The target is a MoaD/ThiS family protein from Thermoprotei.

Target sequence: MVKIKYIGYLAELAGRREEEFKINGKVKVKKLIEQRIKKGLEELVILVNGLPGSLETLVDDDDIVSILPVISGG

Starting minibinder sequence: QRLNSVRETRREMIRQLRRLGPAFRVLNEDAPDDADTIEVEVRSPDYPEPDEIVLDVRAFLRMFRDDVAALRRFFRRLHLNQ

Backbone model:
């Protein structure tokens, strides 16, 4: 299963700290999280298996995605 | 600037994490200099439960080999509500 981790305040926005999906084939990170994070998707730091990724990164079963907030001006 | 090794990359990544402050704590700092992972506890003042992330040092080396400034910019983007 692909695991999504919501770090910091994103856990509150998502309503959970983690969730897992079983997916068939590859799916964009955006597709997995857009129902949980409705606004500010472009303002996220995304890690896939410990490496910088993006909303467009394709992930499959057994991948780990961590979603972190980005510094915004004051 | 250029990264030449796993060891050099790990050192730079840990340096960047330390500059972000106490919200990011390296859990395996005593691992070998060329260990493939950095385990980081993420603890925000506004969210008392800690989170853990694992960074892949070899992947960072491959991505940022010729652009250490880009690696530094990645770490500077990290945010824990202040």
């Amino acid at each position: 299963m692909v695991k999504i981790k919501y770090i910091g305040y994103l856990a509150e926005l998502a309503g959970r700290r983690e969730e897992e999906f079983k997916i068939n084939g590859k799916v964009k990170v955006k597709k997995l999280i857009e129902q949980r994070i409705k606004k500010g998707l472009e303002e996220l730091v995304i890690l896939v298996n410990g490496l910088p990724g993006s909303l467009e990164t394709l992930v499959d079963d057994d991948d780990i995605v961590s979603i972190l907030p980005v510094i915004s001006g004051g | 600037q250029r990264l030449n090794s796993v060891r050099e990359t790990r050192r730079e990544m840990i340096r960047q994490l330390r500059r972000l402050g106490p919200a990011f704590r390296v859990l395996n700092e005593d691992a070998p200099d060329d260990a493939d992972t950095i385990e980081v506890e993420v603890r925000s003042p506004d969210y008392p439960e800690p989170d853990e992330i694992v960074l892949d040092v070899r992947a960072f080396l491959r991505m940022f080999r010729d652009d250490v400034a880009a690696l530094r910019r990645f770490f500077r983007r990290l945010h824990l509500n202040q």

All structures and outcomes here are computed rather than measured, so read every effect on binding as a prediction.

## Design 1: position 56

Problem: Does swapping D to L at position 56 of the starting binder leave predicted binding intact?

Solution: No, predicted binding is severely impaired. D56, in the binder's third strand, lies against target G50, and their backbones share a hydrogen bond. With leucine, no reliable complex emerges. Leucine has the same backbone groups, so the polar side chain may help keep the strand positioned for that bond.

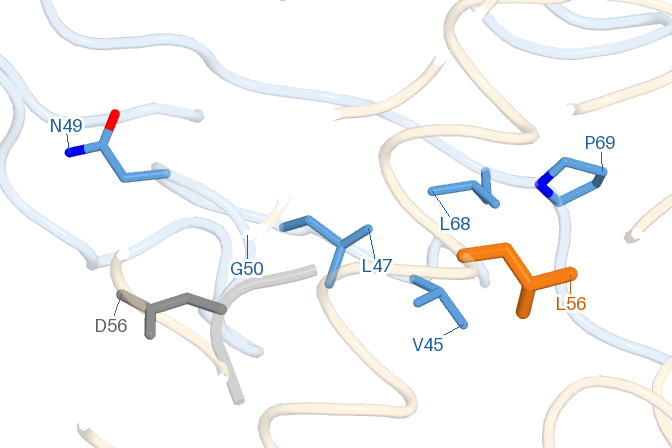
D (gray) to L (orange) at position 56, overlaid on the parent's pose, with target residues including L47, N49 and G50 in blue. Dashes in these pictures mark polar contacts in a single prediction; the text goes by what most predictions agree on, which may be fewer bonds.

## Design 2: position 79

Problem: Does swapping H to F at position 79 loosen the binder's modelled hold on the target?

Solution: No, the modelled hold is about the same, and the swap is not kept. Either ring in this binder loop rests against target I71. New contacts elsewhere, from binder F24 and L78 to target I71 and from binder I53 to target L68, bring no clear gain.

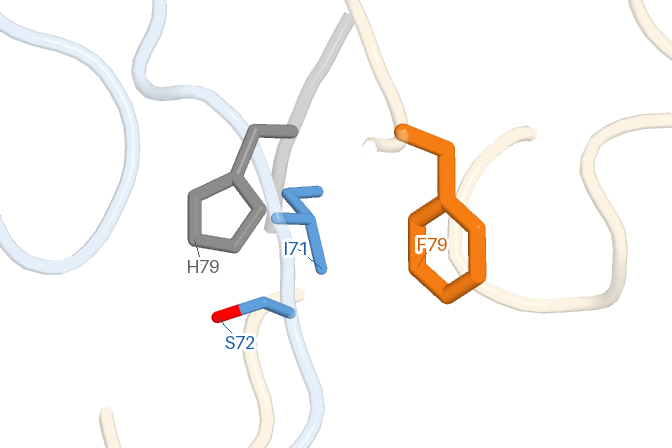
H to F at position 79, with the parent overlaid on the new pose, beside target I71 and S72.

## Design 3: position 59

Problem: Does swapping A to Q at position 59 preserve the binder's predicted affinity?

Solution: No, predicted affinity drops. Both residues meet target L51 from the binder's second helix, so the contacts alone do not explain it. A long polar side chain may suit that leucine less well than a compact methyl group does.

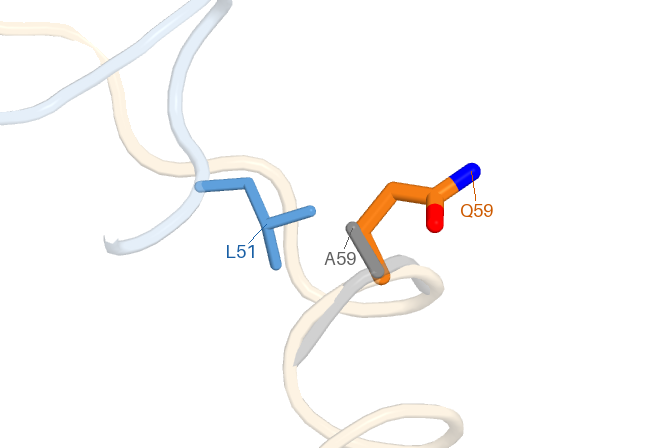
A to Q at position 59, beside target L51.

## Design 4: position 64

Problem: Is the design with F to Y at position 64 expected to out-bind the parent sequence?

Solution: No, the prediction is a tie, and F64 stays. Both rings sit against target P52, suggesting that this spot on the binder's second helix tolerates a hydroxyl without profiting from it.

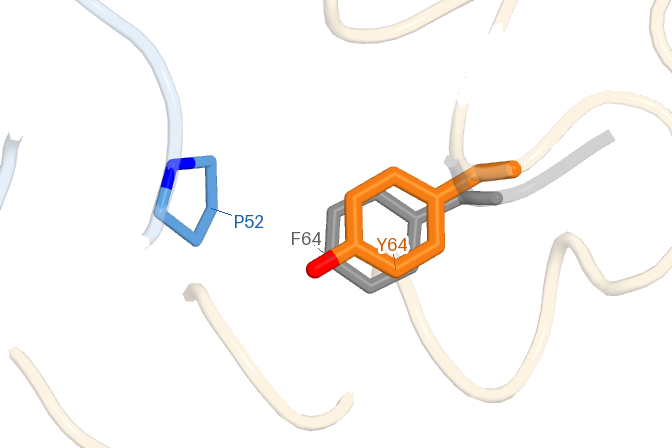
F to Y at position 64, beside target P52.

## Design 5: position 80

Problem: How would swapping L to R at position 80 change the binder's modelled engagement with the target?

Solution: It strengthens modelled engagement, and R80 joins the parent sequence. L80, in the binder's tail, has no lasting contact with the target, whereas R80 forms a backbone-to-backbone hydrogen bond with target I71. Binder L78 gains the same kind of bond to I71, while binder F24 and I53 settle against target I71 and L68, respectively. Since the new bonds use the backbone, arginine may help by favoring a better tail conformation.

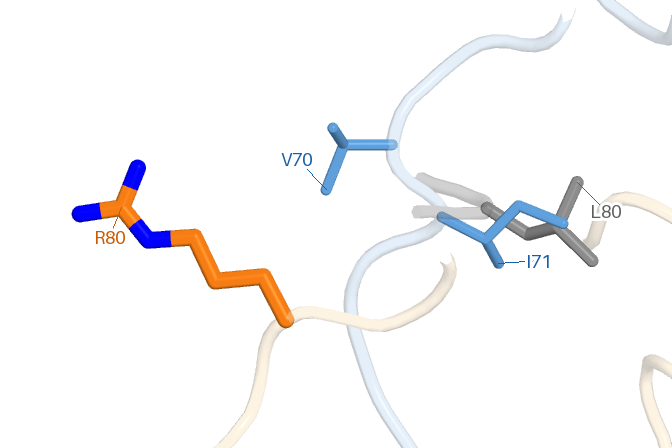
L to R at position 80, with the parent overlaid on the new pose, beside target V70 and I71.

## Design 6: position 46

Problem: Does swapping D to R at position 46 leave predicted binding intact?

Solution: No, it impairs predicted binding. Binder D46 grazes target Y9, while R46 finds no stable partner. Binder R80 gains contact with target V70, but binder Y47 loses target E12, and binder H79 loses its hydrogen bond to target G73. With its present neighbors, arginine seems to unsettle the loop.

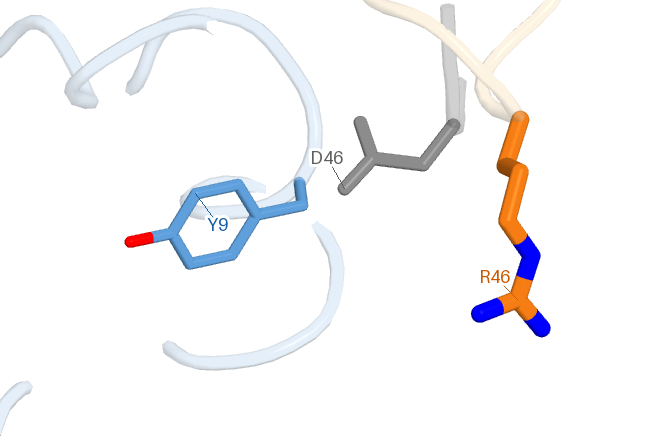
D to R at position 46, near target Y9.

## Design 7: position 59

Problem: Does swapping A to I at position 59 reduce how well the binder is expected to hold the target?

Solution: Yes, the expected hold is greatly reduced. Binder A59 fits against target L51, but with isoleucine the binder cannot be placed with confidence. Both polar glutamine and hydrophobic isoleucine fare worse than alanine, which points to limited room.

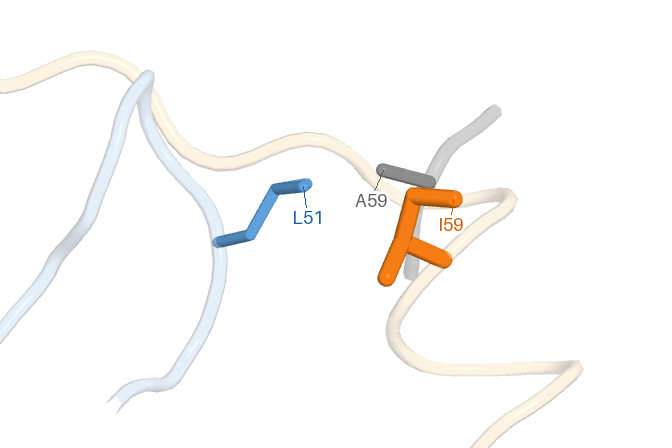
A to I at position 59, beside target L51.

## Design 8: position 54

Problem: Does swapping V to E at position 54 leave computed affinity intact?

Solution: Yes, computed affinity is about the same, and V54 is retained. Either residue in the binder's third strand only brushes target G50, so the added charge probably lies outside the interface. Nearby, target L68 trades contact with binder I53 for binder L78.

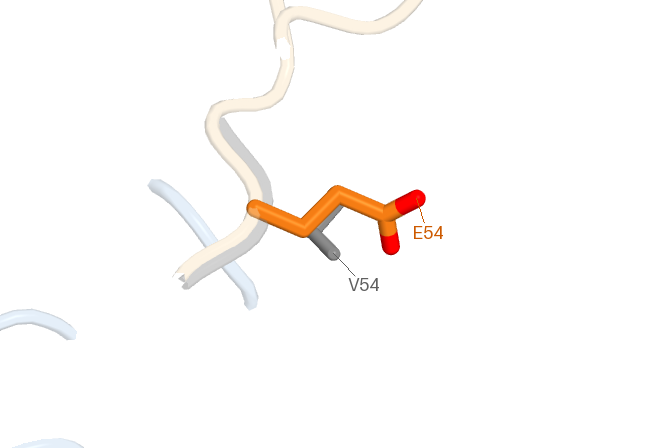
V to E at position 54, with no target residue near enough to be drawn.

## Design 9: position 55

Problem: Can the design with L to H at position 55 out-bind the parent sequence in the predictions?

Solution: No, it is predicted to fall far short. Binder L55, in the third strand, makes a hydrophobic contact with target L47, and the histidine design has no dependable bound arrangement. A flat, polar ring is probably a poor substitute where two leucines meet.

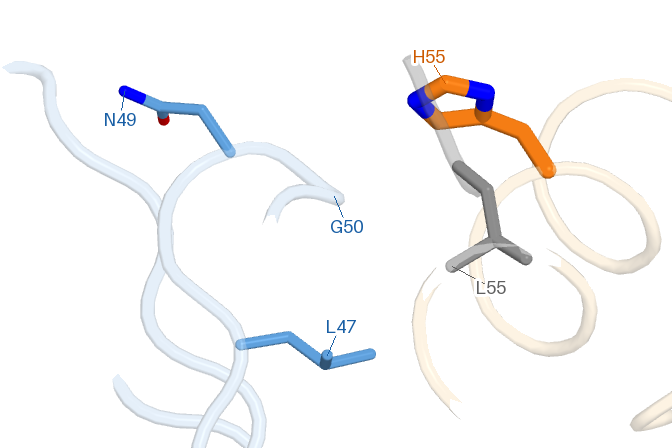
L to H at position 55, with target L47, N49 and G50.

## Design 10: position 44

Problem: How would swapping S to W at position 44 change predicted engagement?

Solution: It weakens predicted engagement. Binder S44 only skims target G8 and I71, while tryptophan presses against both and against target P69. However, binder L78 and H79 lose their hydrogen bonds to target I71 and G73, and binder I53 parts from target L68. The bulky ring may displace the target's tail.

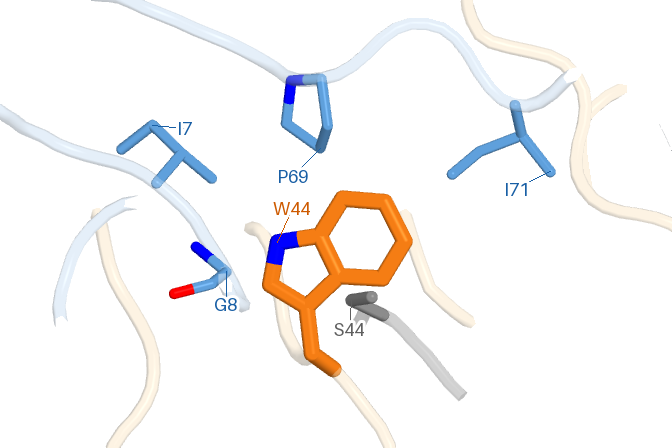
S to W at position 44, with target I7, G8, P69 and I71.

## Design 11: position 47

Problem: Does swapping Y to S at position 47 leave modelled binding intact?

Solution: Yes, modelled binding is essentially untouched, and Y47 stays. The tyrosine in this binder loop covers target G8, Y9 and E12, whereas serine reaches only G8. The ring's extra contacts apparently add little.

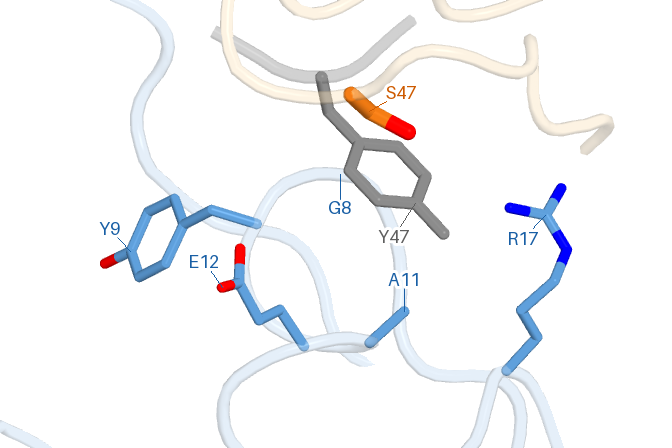
Y to S at position 47, with target G8, Y9, A11, E12 and R17.

## Design 12: position 74

Problem: Does swapping F to M at position 74 loosen the binder's predicted hold?

Solution: Yes, the predicted hold is much weaker. From the binder's third helix, F74 spans target V45, L47 and P52, and methionine keeps only P52. A broad, rigid ring seems to cover this hydrophobic patch in a way that a thin, flexible chain cannot.

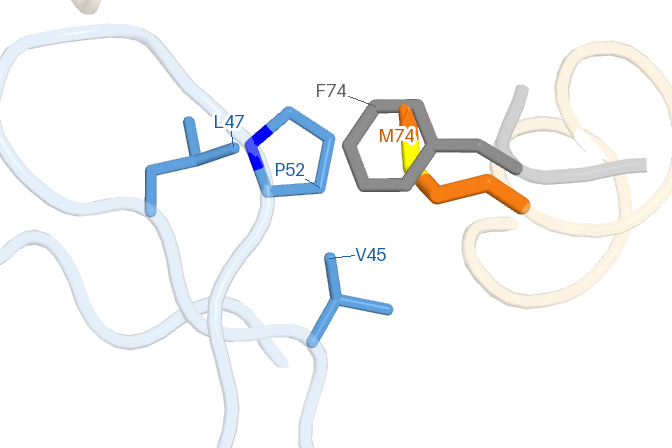
F to M at position 74, with target V45, L47 and P52.

## Design 13: position 78

Problem: Does swapping L to V at position 78 preserve computed affinity?

Solution: No, computed affinity drops sharply. Valine still touches target V45 from the binder's third helix, but binder positions 78 and 80 both lose their backbone hydrogen bonds with target I71. Binder I53 also loses target L47. Shorter and less suited to a helix, valine may shift the tail that follows it.

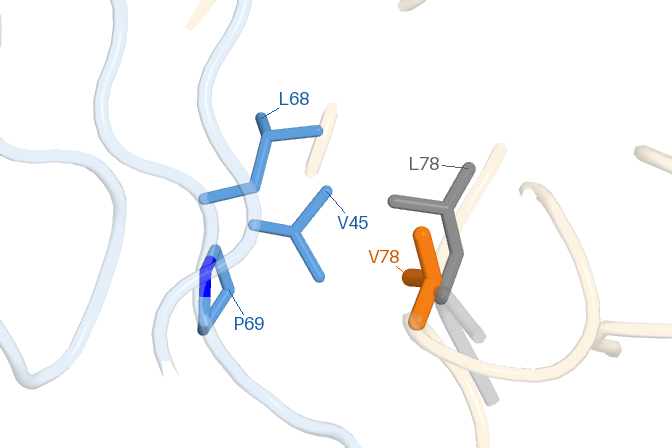
L to V at position 78, with target V45, L68 and P69.

## Design 14: position 50

Problem: Is the design with P to D at position 50 expected to out-bind the parent sequence?

Solution: No, its expected binding falls short. The backbone of binder P50 accepts a hydrogen bond from target R17, which aspartate hardly reaches despite its opposite charge. Added contacts, binder E49 with target R17 and binder L78 with target L68, do not compensate. Proline's rigidity probably shapes the loop for that bond.

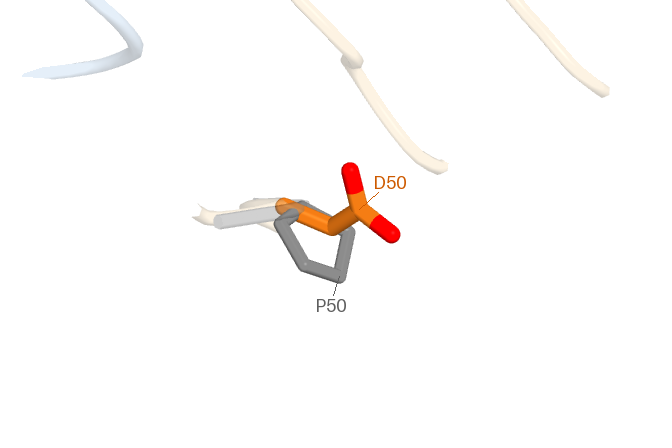
P to D at position 50, with no target residue near enough to be drawn.

## Design 15: position 24

Problem: How would swapping F to M at position 24 change modelled engagement?

Solution: It greatly weakens modelled engagement. Both residues touch target I71 from the binder's first strand. Binder Y47 loses target Y9, and binder L78 replaces binder I53 against target L68. These modest shifts do not fully explain so large a loss, though the ring may support I71 more firmly.

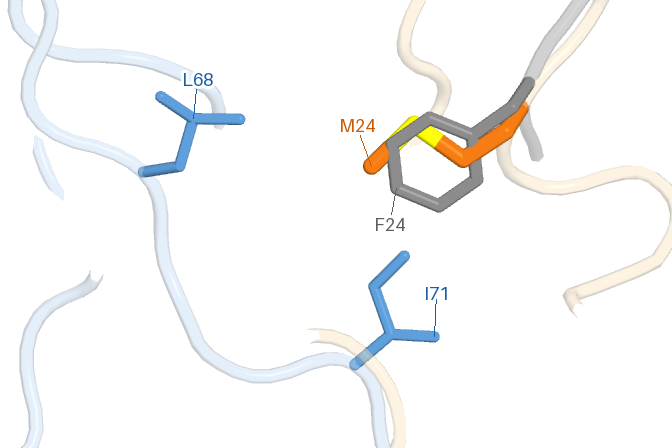
F to M at position 24, with target L68 and I71.

## Design 16: position 79

Problem: Does swapping H to N at position 79 leave predicted binding intact?

Solution: No, predicted binding suffers. Binder H79 leans on target I71 and hydrogen bonds to the backbone of target G73, while asparagine makes only glancing contact with target V70, I71 and S72. Phenylalanine is tolerated in the starting sequence, so a ring may be what this position needs.

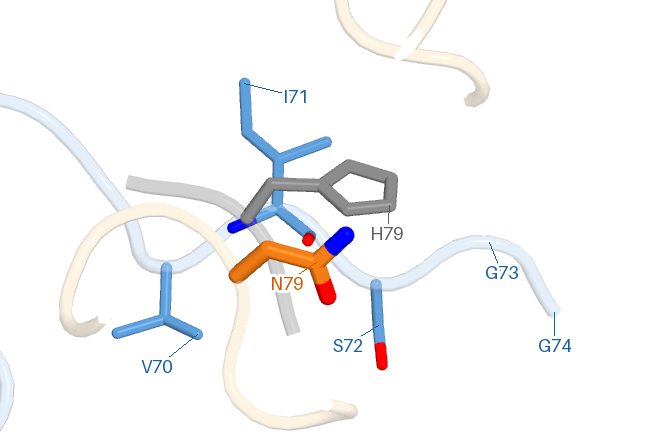
H to N at position 79, with the target's tail from V70 to G74.

## Design 17: position 44

Problem: Does swapping S to D at position 44 reduce the binder's modelled hold?

Solution: No, the modelled hold becomes firmer, and D44 joins R80 in the parent sequence. Serine's light touch on target G8 and I71 becomes close contact, and aspartate hydrogen bonds to the backbone of target Y9. Binder R80 also gains contact with target V70 and a backbone bond with target G73. A compact carboxylate can accept a bond from a backbone amide, plausibly anchoring the loop without tryptophan's bulk.

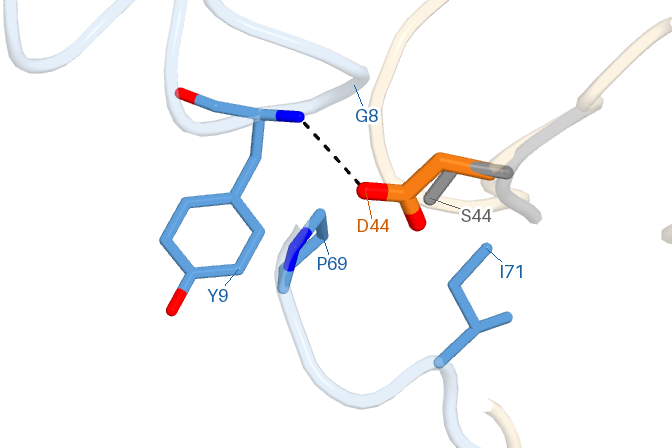
S to D at position 44, with target G8, Y9, P69 and I71.

## Design 18: position 63

Problem: Does swapping M to W at position 63 leave predicted affinity intact?

Solution: No, predicted affinity falls steeply. M63, in the binder's second helix, lies across target L51 and P52, whereas tryptophan meets only L51. Flexible methionine likely follows a contour that the large, stiff ring cannot.

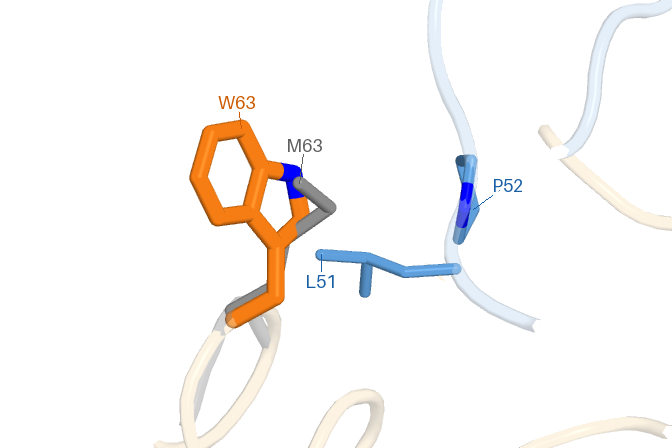
M to W at position 63, with target L51 and P52.

## Design 19: position 46

Problem: With D44 present, is the design with D to R at position 46 predicted to out-bind the parent sequence?

Solution: Yes, it is predicted to bind better, and the swap is kept. Where binder D46 only grazes target Y9, R46 lies against it and hydrogen bonds to the backbone of target V70. The same swap is unfavorable in design 6, whose parent differs only at position 44. D44 may orient the arginine or balance its charge.

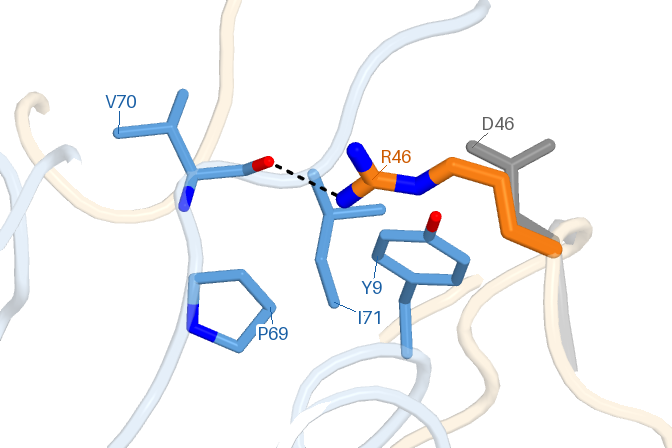
D to R at position 46, with target Y9, P69, V70 and I71.

## What the predictions favor

The best design overall combines L to R at position 80, S to D at position 44 and D to R at position 46, and is predicted to bind far better than the start.

Final sequence: QRLNSVRETRREMIRQLRRLGPAFRVLNEDAPDDADTIEVEVRDPRYPEPDEIVLDVRAFLRMFRDDVAALRRFFRRLHRNQ

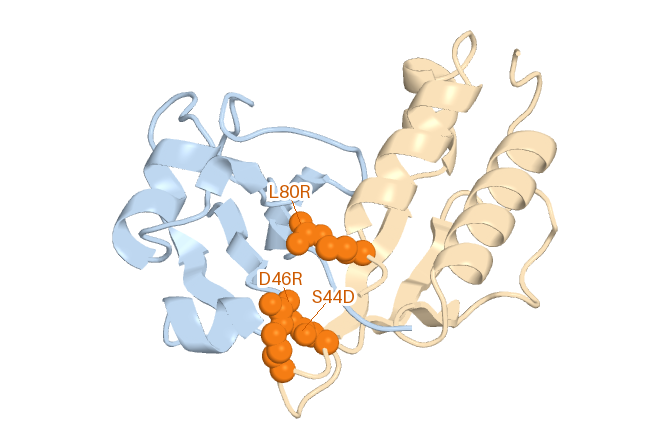
The final complex, with the target pale blue, the binder pale orange and the side chains that differ from the start as orange spheres.

The predictions favor closely fitted hydrophobic side chains over target V45, L47, L51 and P52. In the binder, that means leucines at 55 and 78, a small alanine at 59, flexible methionine at 63 and phenylalanine at 74, with another phenylalanine at 24 against target I71.

Around this core, they favor hydrogen bonds that involve the backbone: binder D56 with target G50, binder P50 with target R17, and binder L78, H79 and R80 with target I71 and G73. Near target Y9, they prefer aspartate at binder position 44, with arginine at 46 once that aspartate is present.

Binder positions 47, 54 and 64 tolerate the swaps tried. The predictions argue against added bulk at 44, 59 or 63, a polar ring at 55, leucine at 56, valine at 78, and giving up the proline at 50 or the rings at 24, 74 and 79.